# An antibody Fv against a glutaredoxin domain, mutant by mutant

A tyrosine sits in a loop at one side of the binding site, offering both an aromatic ring to pack against and a backbone that can form hydrogen bonds. It belongs to the target, a glutaredoxin domain-containing protein from Chloroflexota. All structures and binding effects described here are computed, not measured.

Target sequence: MDRELVMYVRDSYCPGVALARDLLTRYQIPYREVSIDSDPANADRLKAWTHGYSVPTLILAHPGADTPYTDFLPRPTDRSIKGYDRGPMITEPNNRDLENWLHKNGFLDKPYSR

Starting antibody Fv: VH: QVQLVQSGAEVKKPGASVKVSCKASGYTFTDYFMHWVRQAPGQGLEWMGYINPLFGTTKYNEKFKGKATMTSDTSASTAYMELSSLRSDDTAVYYCARLSSVSAVILYWGQGTTVTVSS VL: DIVMTQSPSTLSASVGDRVTITCKASQSISSMLAWYQQKPGKAPKLLISDASTLGSGVPSRFSGSGSGTEFTLTISSLQPDDFATYFCQQYWQKSVTFGQGTKLEIK

A model of the two together, with the target as the first chain:
């Protein structure tokens, strides 16, 4: 409800970011971008969260904040982080993962989008 | 396991159009852009644009706007590129290509479709 | 658009030689550069990504280096299978551009 969707990106072209932008724009979901190339603090946060510079990483934040609004699950040990639902965070989701995560968090109503 | 199989070679006269197909297998078709790249005889590679098969949205290299039209059929896991108002300098091999999800590195190429435009 | 310039355009070499192909970008592209090998009548094949990362199944005699605006592809000991055309590709920003190619011929 009082949450802002924030997407961590980089300045170089990334197909995963482009796919996520297309999906968010198509469903008219408001979001804000944070570039890890323009501010070292953004890169540091992403490194801490993903142990890499994995974009896109989407978070749910308090309005104006660049960090998750609540605690998130640790990185998984028995599968890839890609598409893993960490609560207020998801990293490198495919289209289905992103739709499901957005729906779960109240940003997308899948039955009415078709 | 990922495969991109393109339609066969085409010979066309100036002014005609041609539609090249690219059937994808071994992955979820709607999870990746499908890119198109051309190579004129003895020349380098030129990026033409892409389609998002999930939504049918496209982005074109400015050079090919008005020349190329990219579409897809998700039920057939097939992307299409149509070239209109063909001219002799449209003679080239046309490739469909799929990139990695994290970078614009081309991991998979179709075998290429030769389009020859001659009078 | 970011212009990629390869040198040399043609390179003649013998089996066993060490060969180096250069690619220059018109502006910094960080490490966002790939190298491809193309044999006549075939689609290109990925050799190197991110300037230096070897592609799956690519022989270790191939290596890449560089960052910013200057990049090299090196073949440490040329084999008969290596005679082909080589292209670099940048993927910085929202466009993709290729070098014009370097044809590697047997001497």
């Amino acid at each position: 409800m009082d949450r802002e969707l924030v997407m961590y990106v980089r300045d170089s072209y990334c197909p995963g970011v482009a796919l996520a932008r297309d999906l968010l724009t198509r469903y008219q979901i408001p979001y804000r971008e944070v570039s890890i190339d323009s501010d070292p603090a953004n890169a540091d946060r992403l490194k801490a969260w993903t142990h890499g510079y994995s974009v896109p990483t989407l978070i749910l934040a308090h309005p104006g904040a660049d960090t998750p609004y609540t605690d998130f699950l640790p990185r998984p040990t028995d599968r890839s982080i890609k598409g893993y639902d960490r609560g207020p965070m998801i990293t490198e989701p495919n289209n289905r993962d992103l739709e499901n995560w957005l729906h779960k968090n109240g940003f997308l109503d899948k039955p009415y989008s078709r | 396991q990922v495969q991109l199989v393109q339609s066969g070679a085409e010979v066309k006269k100036p002014g005609a159009s041609v539609k090249v197909s690219c059937k994808a297998s071994g992955y979820t078709f709607t999870d990746y852009f499908m890119h198109w790249v051309r190579q004129a005889p003895g020349q380098g590679l030129e990026w033409m644009g892409y389609i998002n098969p999930l939504f049918g949205t496209t982005k074109y290299n400015e050079k090919f706007k008005g020349k190329a039209t990219m579409t897809s059929d998700t039920s057939a896991s097939t992307a299409y590129m149509e070239l209109s108002s063909l001219r002799s300098d449209d003679t080239a091999v046309y490739y469909c290509a799929r990139l990695s999800s994290v970078s614009a590195v081309i991991l998979y190429w179709g075998q290429g479709t030769t389009v020859t435009v001659s009078s | 658009d970011i212009v990629m310039t390869q040198s040399p355009s043609t390179l003649s070499a013998s089996v066993g030689d060490r060969v180096t192909i250069t690619c220059k970008a018109s502006q910094s592209i960080s490490s966002m550069l790939a190298w491809y090998q193309q044999k006549p009548g075939k689609a290109p094949k990925l050799l190197i990504s991110d300037a230096s990362t070897l592609g799956s199944g690519v022989p270790s005699r191939f290596s890449g280096s560089g960052s910013g605006t200057e990049f090299t592809l090196t073949i440490s000991s040329l084999q008969p299978d290596d005679f082909a055309t080589y292209f670099c590709q940048q993927y910085w920003q929202k466009s993709v551009t290729f070098g014009q190619g370097t044809k590697l011929e047997i001497k």

Antibody residues are marked HC for the heavy chain or LC for the light chain, and unmarked residues belong to the target. Numbering runs sequentially along each chain and follows no antibody scheme.

The loop tyrosine is Tyr13. In the starting design, HC Ala104 and LC Lys94 rest against it, LC Gln93 pairs with its backbone, and LC Trp92 lies on neighboring Ser12. Along the adjacent helix, HC Phe33 covers Ala18 and Leu19, HC Asn52 and HC Thr57 hydrogen-bond to Asp22, and HC Phe55 meets Asp22, Leu23, Arg26 and Tyr27. HC Thr30, HC Asp31 and HC Leu54 reach the stretch formed by Asn94 and Asn95.

## HC N52D + LC Q93S

The mutant HC N52D + LC Q93S scores far below the starting design. No reliable binding pose emerges, so only the original contacts offer clues. HC Asn52 hydrogen-bonds to Asp22, and an aspartate would replace that donor with a repelling negative charge. LC Gln93 bonds through its backbone, which serine also has. The HC mutation is thus the likelier culprit, although the pair does not isolate it.

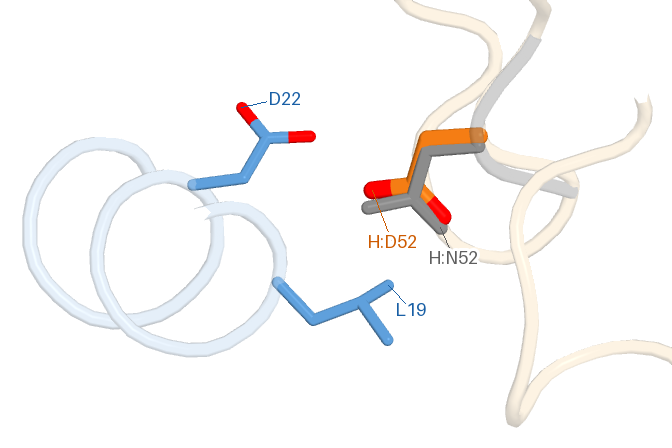
HC N52D is overlaid on the earlier pose, with the old side chain in gray, the new one in orange, and target Leu19 and Asp22 in blue. Each close-up shows one of several predicted models, with close polar atoms joined by dashes; the description keeps to bonds found in a majority of the models.

## HC F33I + HC F55Y

Combining HC F33I + HC F55Y is expected to reduce affinity sharply, and the complex cannot be modelled with confidence. Both original rings lie against the target helix. Isoleucine offers Ala18 and Leu19 a smaller, branched surface, while tyrosine adds a hydroxyl that may not fit near Leu23 and Tyr27. Either could disturb the packing.

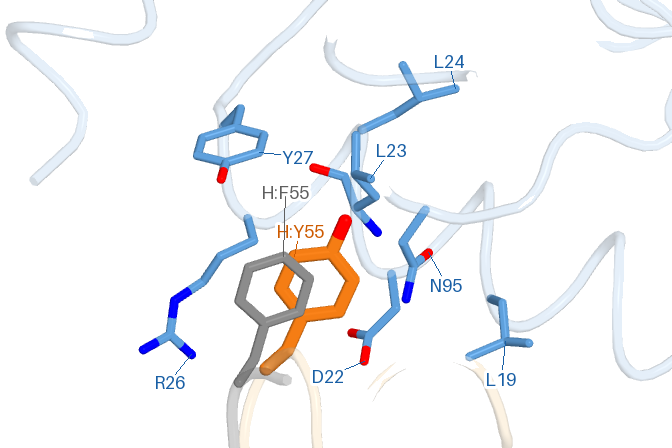
HC F55Y is placed on the earlier pose near target Asp22, Leu23, Arg26 and Tyr27.

## HC F55L + LC M32D

With HC F55L + LC M32D, computed binding goes down steeply, so the starting design stays in place. The mutant's pose is uncertain. Leucine remains hydrophobic but lacks the broad, flat face that HC Phe55 presents to the helix. The other mutation introduces a charge where LC Met32 only grazes Ser12, and its share of the loss is unknown.

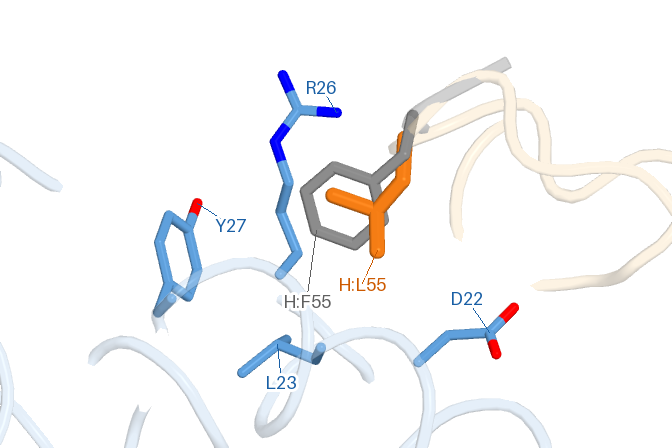
HC F55L is shown with target Asp22, Leu23, Arg26 and Tyr27.

## HC L54D

The single mutation HC L54D is expected to enhance affinity, and this mutant becomes the best design so far. The leucine simply rests on Asn95. Aspartate keeps that contact, adds a hydrogen bond to it, and forms salt bridges with Arg96 and Arg114. These positive partners apparently outweigh the like charge of nearby Glu99. Elsewhere, LC Trp92 gains a backbone hydrogen bond with Tyr13, while HC Ser101 loses one with Gly16.

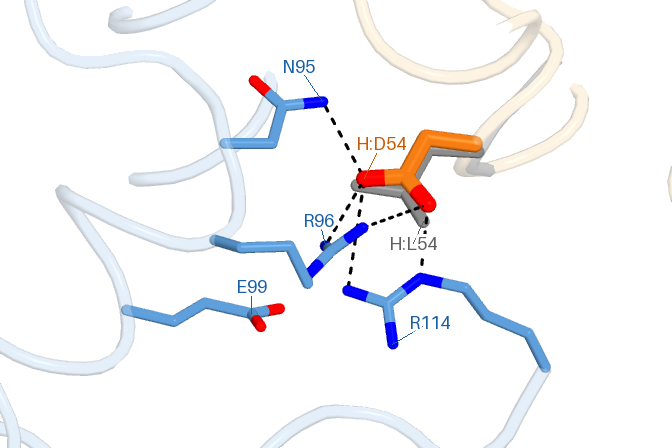
HC L54D appears among target Asn95, Arg96, Glu99 and Arg114.

## HC D31H + HC F55E

Built on that design, HC D31H + HC F55E scores far below it and has no dependable pose. Before mutation, HC Asp31 lies against Asn94, and HC Phe55 contacts Leu23, Arg26 and Tyr112. Glutamate would bring a charge onto a partly nonpolar surface, where shedding water is costly. Histidine may also fit poorly beside Asn94.

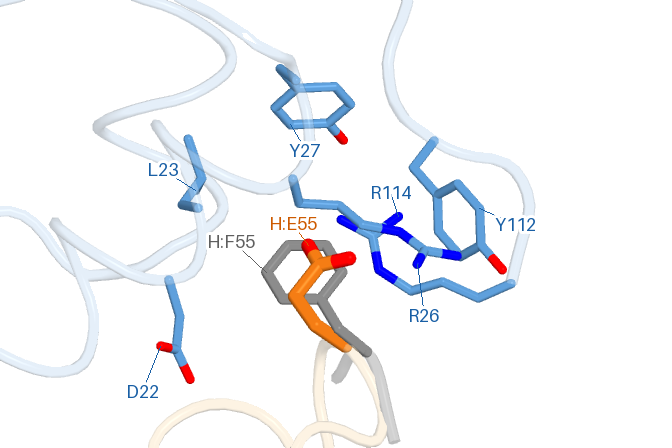
HC F55E is superimposed on the earlier pose, with target residues including Leu23, Arg26 and Tyr112.

## LC S31D + LC V96F

Computed binding goes up markedly with LC S31D + LC V96F, and both mutations are carried forward. LC Val96 makes no lasting contact with the target, whereas the larger phenylalanine reaches Tyr13. HC Phe33 and HC Ala104 also gain contact with Pro15, suggesting a snugger fit in this region. LC position 31 has no persistent partner as either serine or aspartate. The new ring is the more evident explanation, but a contribution from the added charge cannot be excluded.

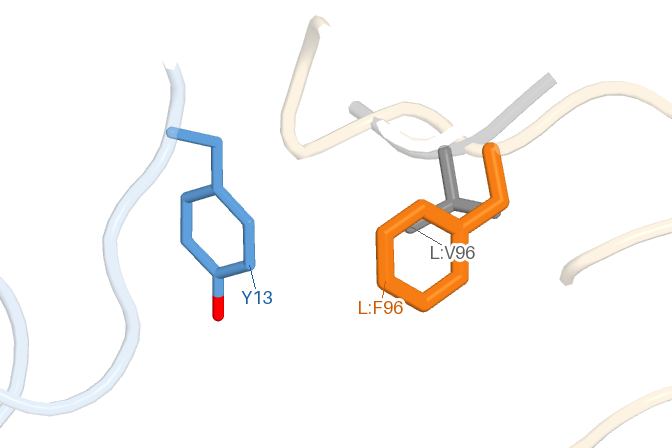
LC V96F is shown beside target Tyr13.

## HC S101D + LC K94L

The mutant HC S101D + LC K94L scores above the best design so far and takes its place. The contacts do little to explain why: HC position 101 only brushes Lys82 before and after, and LC position 94 stays against Tyr13. Aspartate may feel some attraction to Lys82, and leucine may suit the aromatic ring better than a charged side chain does. Neither mutation can be credited alone.

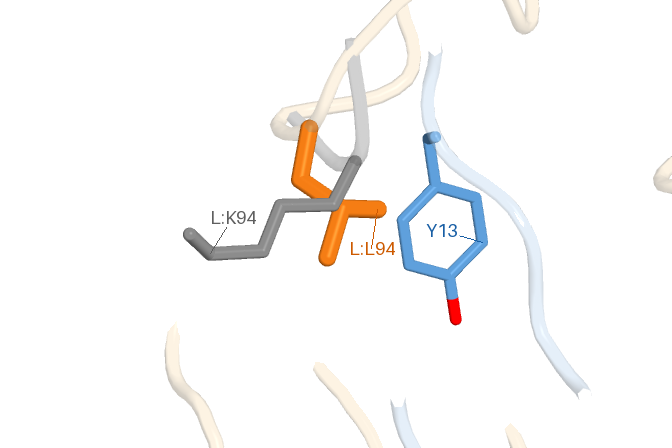
LC K94L is drawn with target Tyr13.

## HC D31Y + LC Q93W

Introducing HC D31Y + LC Q93W is expected to reduce affinity greatly. In the parent design, HC Asp31 sits against Asn94, and LC Gln93 now makes only glancing contact with Tyr13. Both replacements are bulky aromatics that could crowd the interface or reshape their loops. Without a trustworthy pose for the mutant, this remains conjecture.

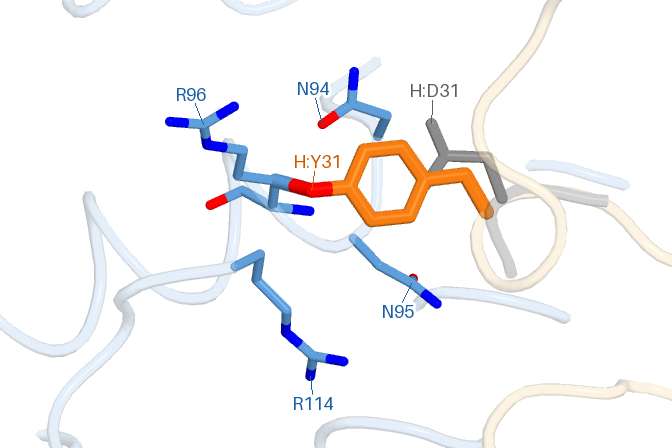
HC D31Y appears with target Asn94, Asn95, Arg96 and Arg114.

## HC D31P + HC F33A

For HC D31P + HC F33A, computed binding goes far down, and no convincing complex results. Alanine removes the ring that spans Pro15, Ala18 and Leu19, probably leaving a gap. Proline restricts the backbone of the same antibody loop where it meets Asn94. Lost packing, altered loop shape or both could be responsible.

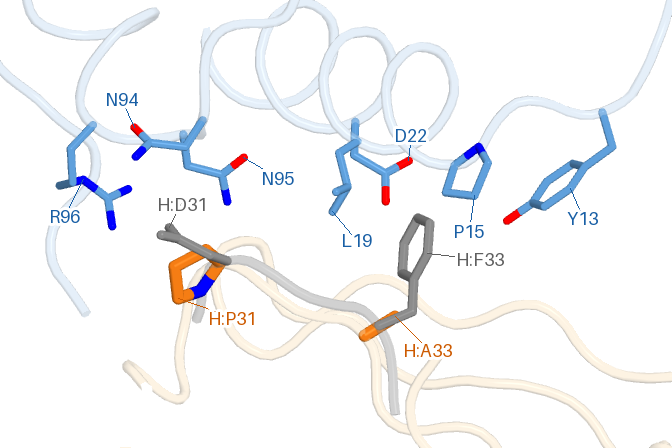
HC D31P + HC F33A is laid onto the earlier pose near target Pro15, Leu19, Asn94 and Asn95.

## HC D31P + LC W92Y

The pair HC D31P + LC W92Y scores far below the best design so far. Here there is a pose to inspect. LC Tyr92 preserves the packing on Ser12 and the backbone bond with Tyr13, and HC Tyr50 gains contact with Tyr13. HC Pro31, however, leaves Asn94 and merely skims Leu19.

Other contacts disappear too: the backbone bond from HC Thr30 to Asn95, the packing of HC Phe33 on Pro15, and the salt bridge from HC Asp54 to Arg96. The pattern suggests that proline displaces its loop, though the LC mutation may share the blame.

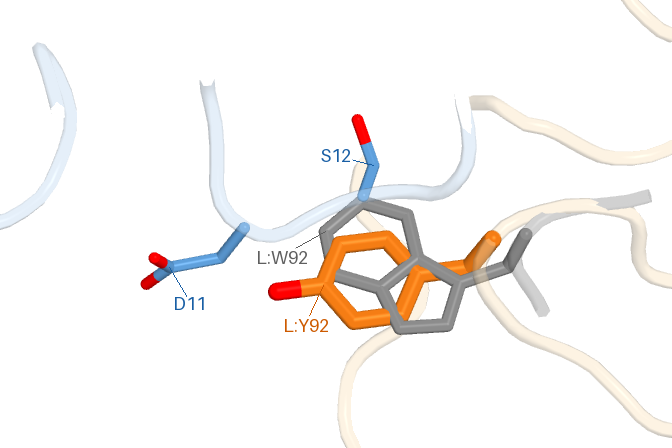
LC W92Y is shown next to target Asp11 and Ser12.

## LC Q93M

LC Q93M leaves computed binding about the same and is not retained. Methionine, like glutamine, has only marginal contact with Tyr13. Exchanging a polar side chain for a nonpolar one of similar size probably matters little when so little of it meets the target.

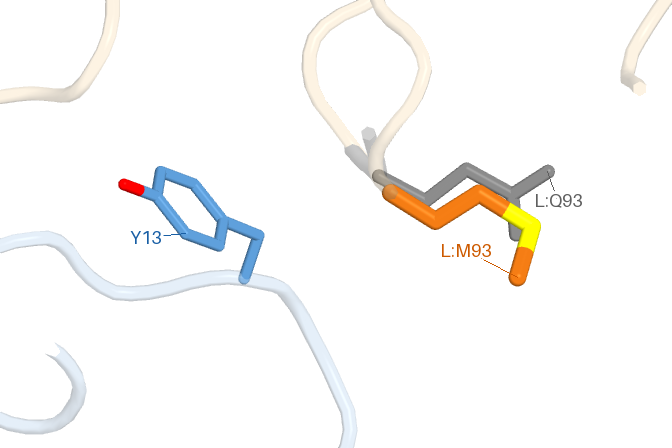
LC Q93M is drawn alongside target Tyr13.

## HC D31H + HC N52M

Together, HC D31H + HC N52M are expected to reduce affinity severely, and the binding arrangement is unresolved. Methionine cannot reproduce the hydrogen bond from HC Asn52 to Asp22, and histidine changes both shape and charge beside Asn94. Every mutant that replaces HC Asp31 scores far below its parent, but each also carries a second mutation.

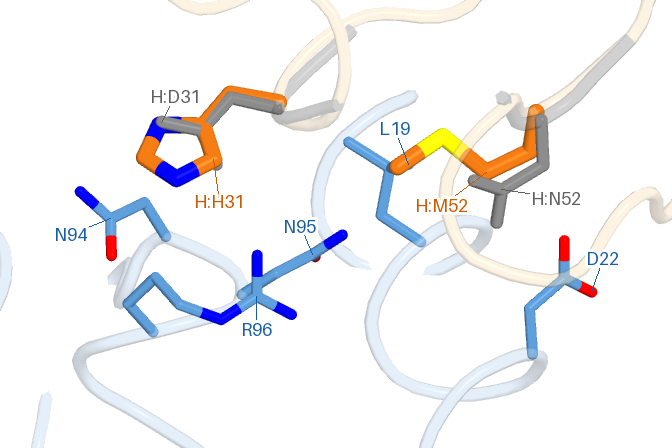
HC D31H + HC N52M is overlaid on the earlier pose near target Leu19, Asp22, Asn94 and Asn95.

## LC F96P

Computed binding goes down with LC F96P. The phenylalanine lies against Tyr13, while proline, like the original valine, makes no sustained contact. This single mutation supports the inference that a side chain large enough to reach Tyr13 helps here, although proline may also affect the backbone. LC Phe96 stays.

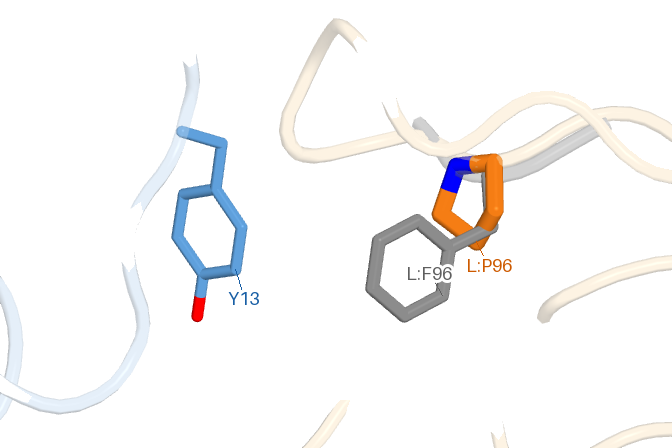
LC F96P appears with target Tyr13.

## HC F33Y

The HC F33Y mutant scores about level with the best design so far, which keeps its phenylalanine. Tyrosine still covers Ala18 and Leu19, and it adds hydrogen bonds to their backbone and to Asp22. In exchange, the ring's contact with Pro15 lapses and HC Thr57 loses its bond to Asp22. The gains and losses appear to cancel: a new hydrogen bond may bring little when it displaces an existing one.

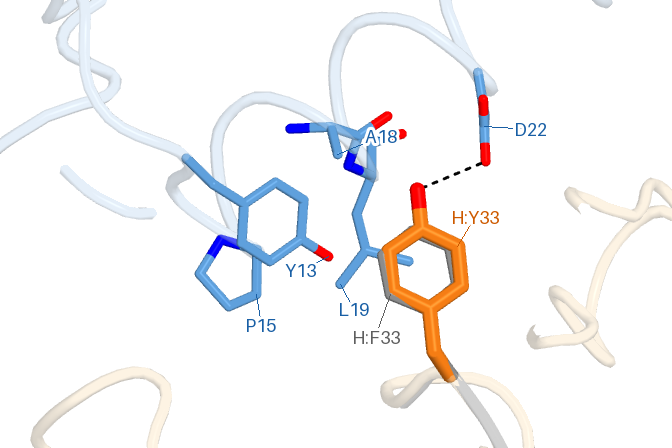
HC F33Y is shown among target Tyr13, Pro15, Ala18, Leu19 and Asp22.

## HC N52D + LC L94E

The combination HC N52D + LC L94E is expected to reduce affinity and is set aside. HC Asp52 still touches Asp22, but the hydrogen bond gives way to a close approach of two negative charges, consistent with the repulsion proposed earlier. LC Glu94 remains against Tyr13, where its charge may carry a separate cost. HC Thr57 gains packing on Asp22, while HC Phe33 loses touch with Pro15.

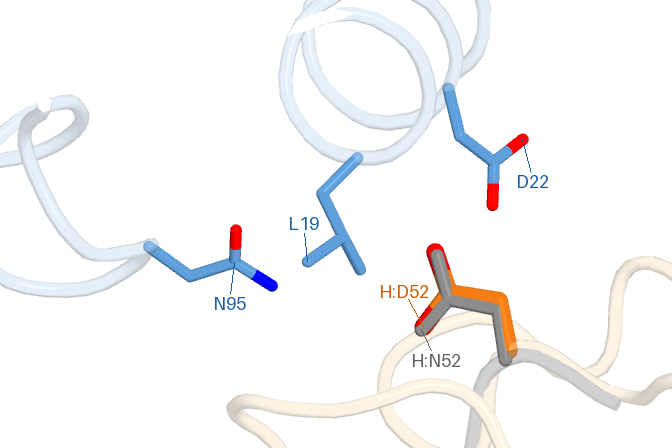
HC N52D is drawn with target Leu19, Asp22 and Asn95.

## HC D54G + LC M32Y

With HC D54G + LC M32Y, the mutant scores below the best design so far. Glycine gives up the hydrogen bond to Asn95 and the salt bridges with Arg96 and Arg114. LC Tyr32 keeps the methionine's contact with Ser12 and adds a hydrogen bond, apparently too little to compensate. This reading agrees with the predicted benefit of HC L54D alone.

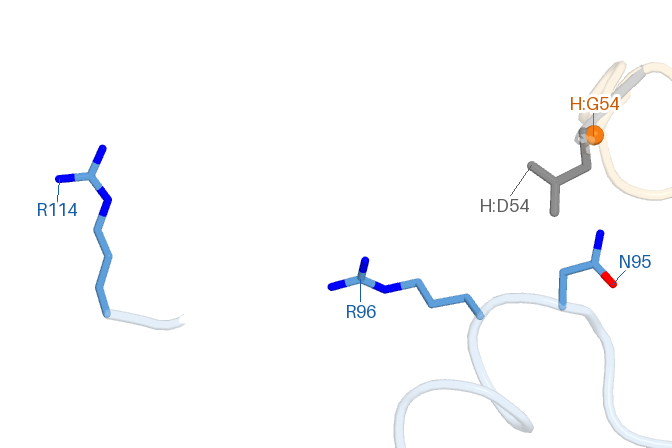
HC D54G appears beside target Asn95, Arg96 and Arg114.

## LC L94I

LC L94I is expected to leave affinity essentially unchanged, so leucine is kept. Both isomers rest against Tyr13, suggesting that the exact branching matters little. The mutant loses the HC Thr30 backbone bond to Asn95 and the HC Asp54 salt bridge with Arg96, with no evident net penalty.

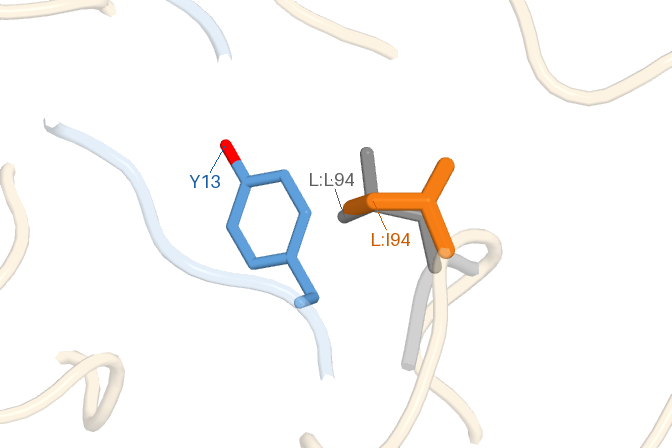
LC L94I is shown with target Tyr13.

## HC L54D + HC S101D + LC S31D + LC K94L + LC V96F

The best design overall is the one reached with HC S101D + LC K94L, which also carries HC L54D and LC S31D + LC V96F. It scores far above the starting design, and its interface is predicted with confidence.

Final sequence: VH: QVQLVQSGAEVKKPGASVKVSCKASGYTFTDYFMHWVRQAPGQGLEWMGYINPDFGTTKYNEKFKGKATMTSDTSASTAYMELSSLRSDDTAVYYCARLSDVSAVILYWGQGTTVTVSS VL: DIVMTQSPSTLSASVGDRVTITCKASQSISDMLAWYQQKPGKAPKLLISDASTLGSGVPSRFSGSGSGTEFTLTISSLQPDDFATYFCQQYWQLSFTFGQGTKLEIK

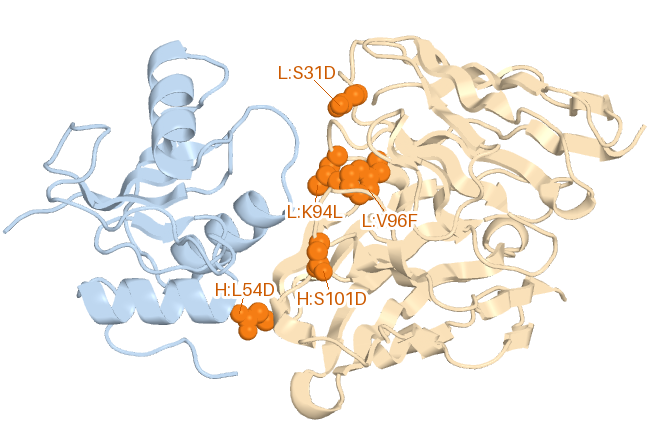
The whole complex shows the target in pale blue and the antibody in pale orange, with side chains that differ from the start as orange spheres.

## What this target wants from a binder

Around Tyr13, the predictions favor nonpolar packing: phenylalanine at LC 96 and leucine or isoleucine at LC 94, alongside HC Ala104 and the backbone bond from LC Trp92. Adjacent Pro15 is covered by HC Phe33, HC Leu99 and HC Ala104. LC 93 accepts glutamine or methionine, and the separate value of the aspartates at LC 31 and HC 101 is unknown.

Along the helix from Ala18 to Tyr27, the favored designs have phenylalanine or tyrosine at HC 33, phenylalanine at HC 55, and neutral hydrogen-bond donors facing Asp22 at HC 52 and HC 57. Near Arg96 and Arg114 they have aspartate at HC 54, and they keep HC Asp31 against Asn94.

The predictions argue against an acid facing Asp22, removal of the rings at HC 33, HC 55 or LC 96, glycine at HC 54, and proline or bulky rings at HC 31. Even tyrosine at HC 55 is suspect. Most of these cautions rest on paired mutations, so the firmest predicted preferences are those that single mutations isolate: an acid at HC 54 for the arginines, and a ring at LC 96 for Tyr13.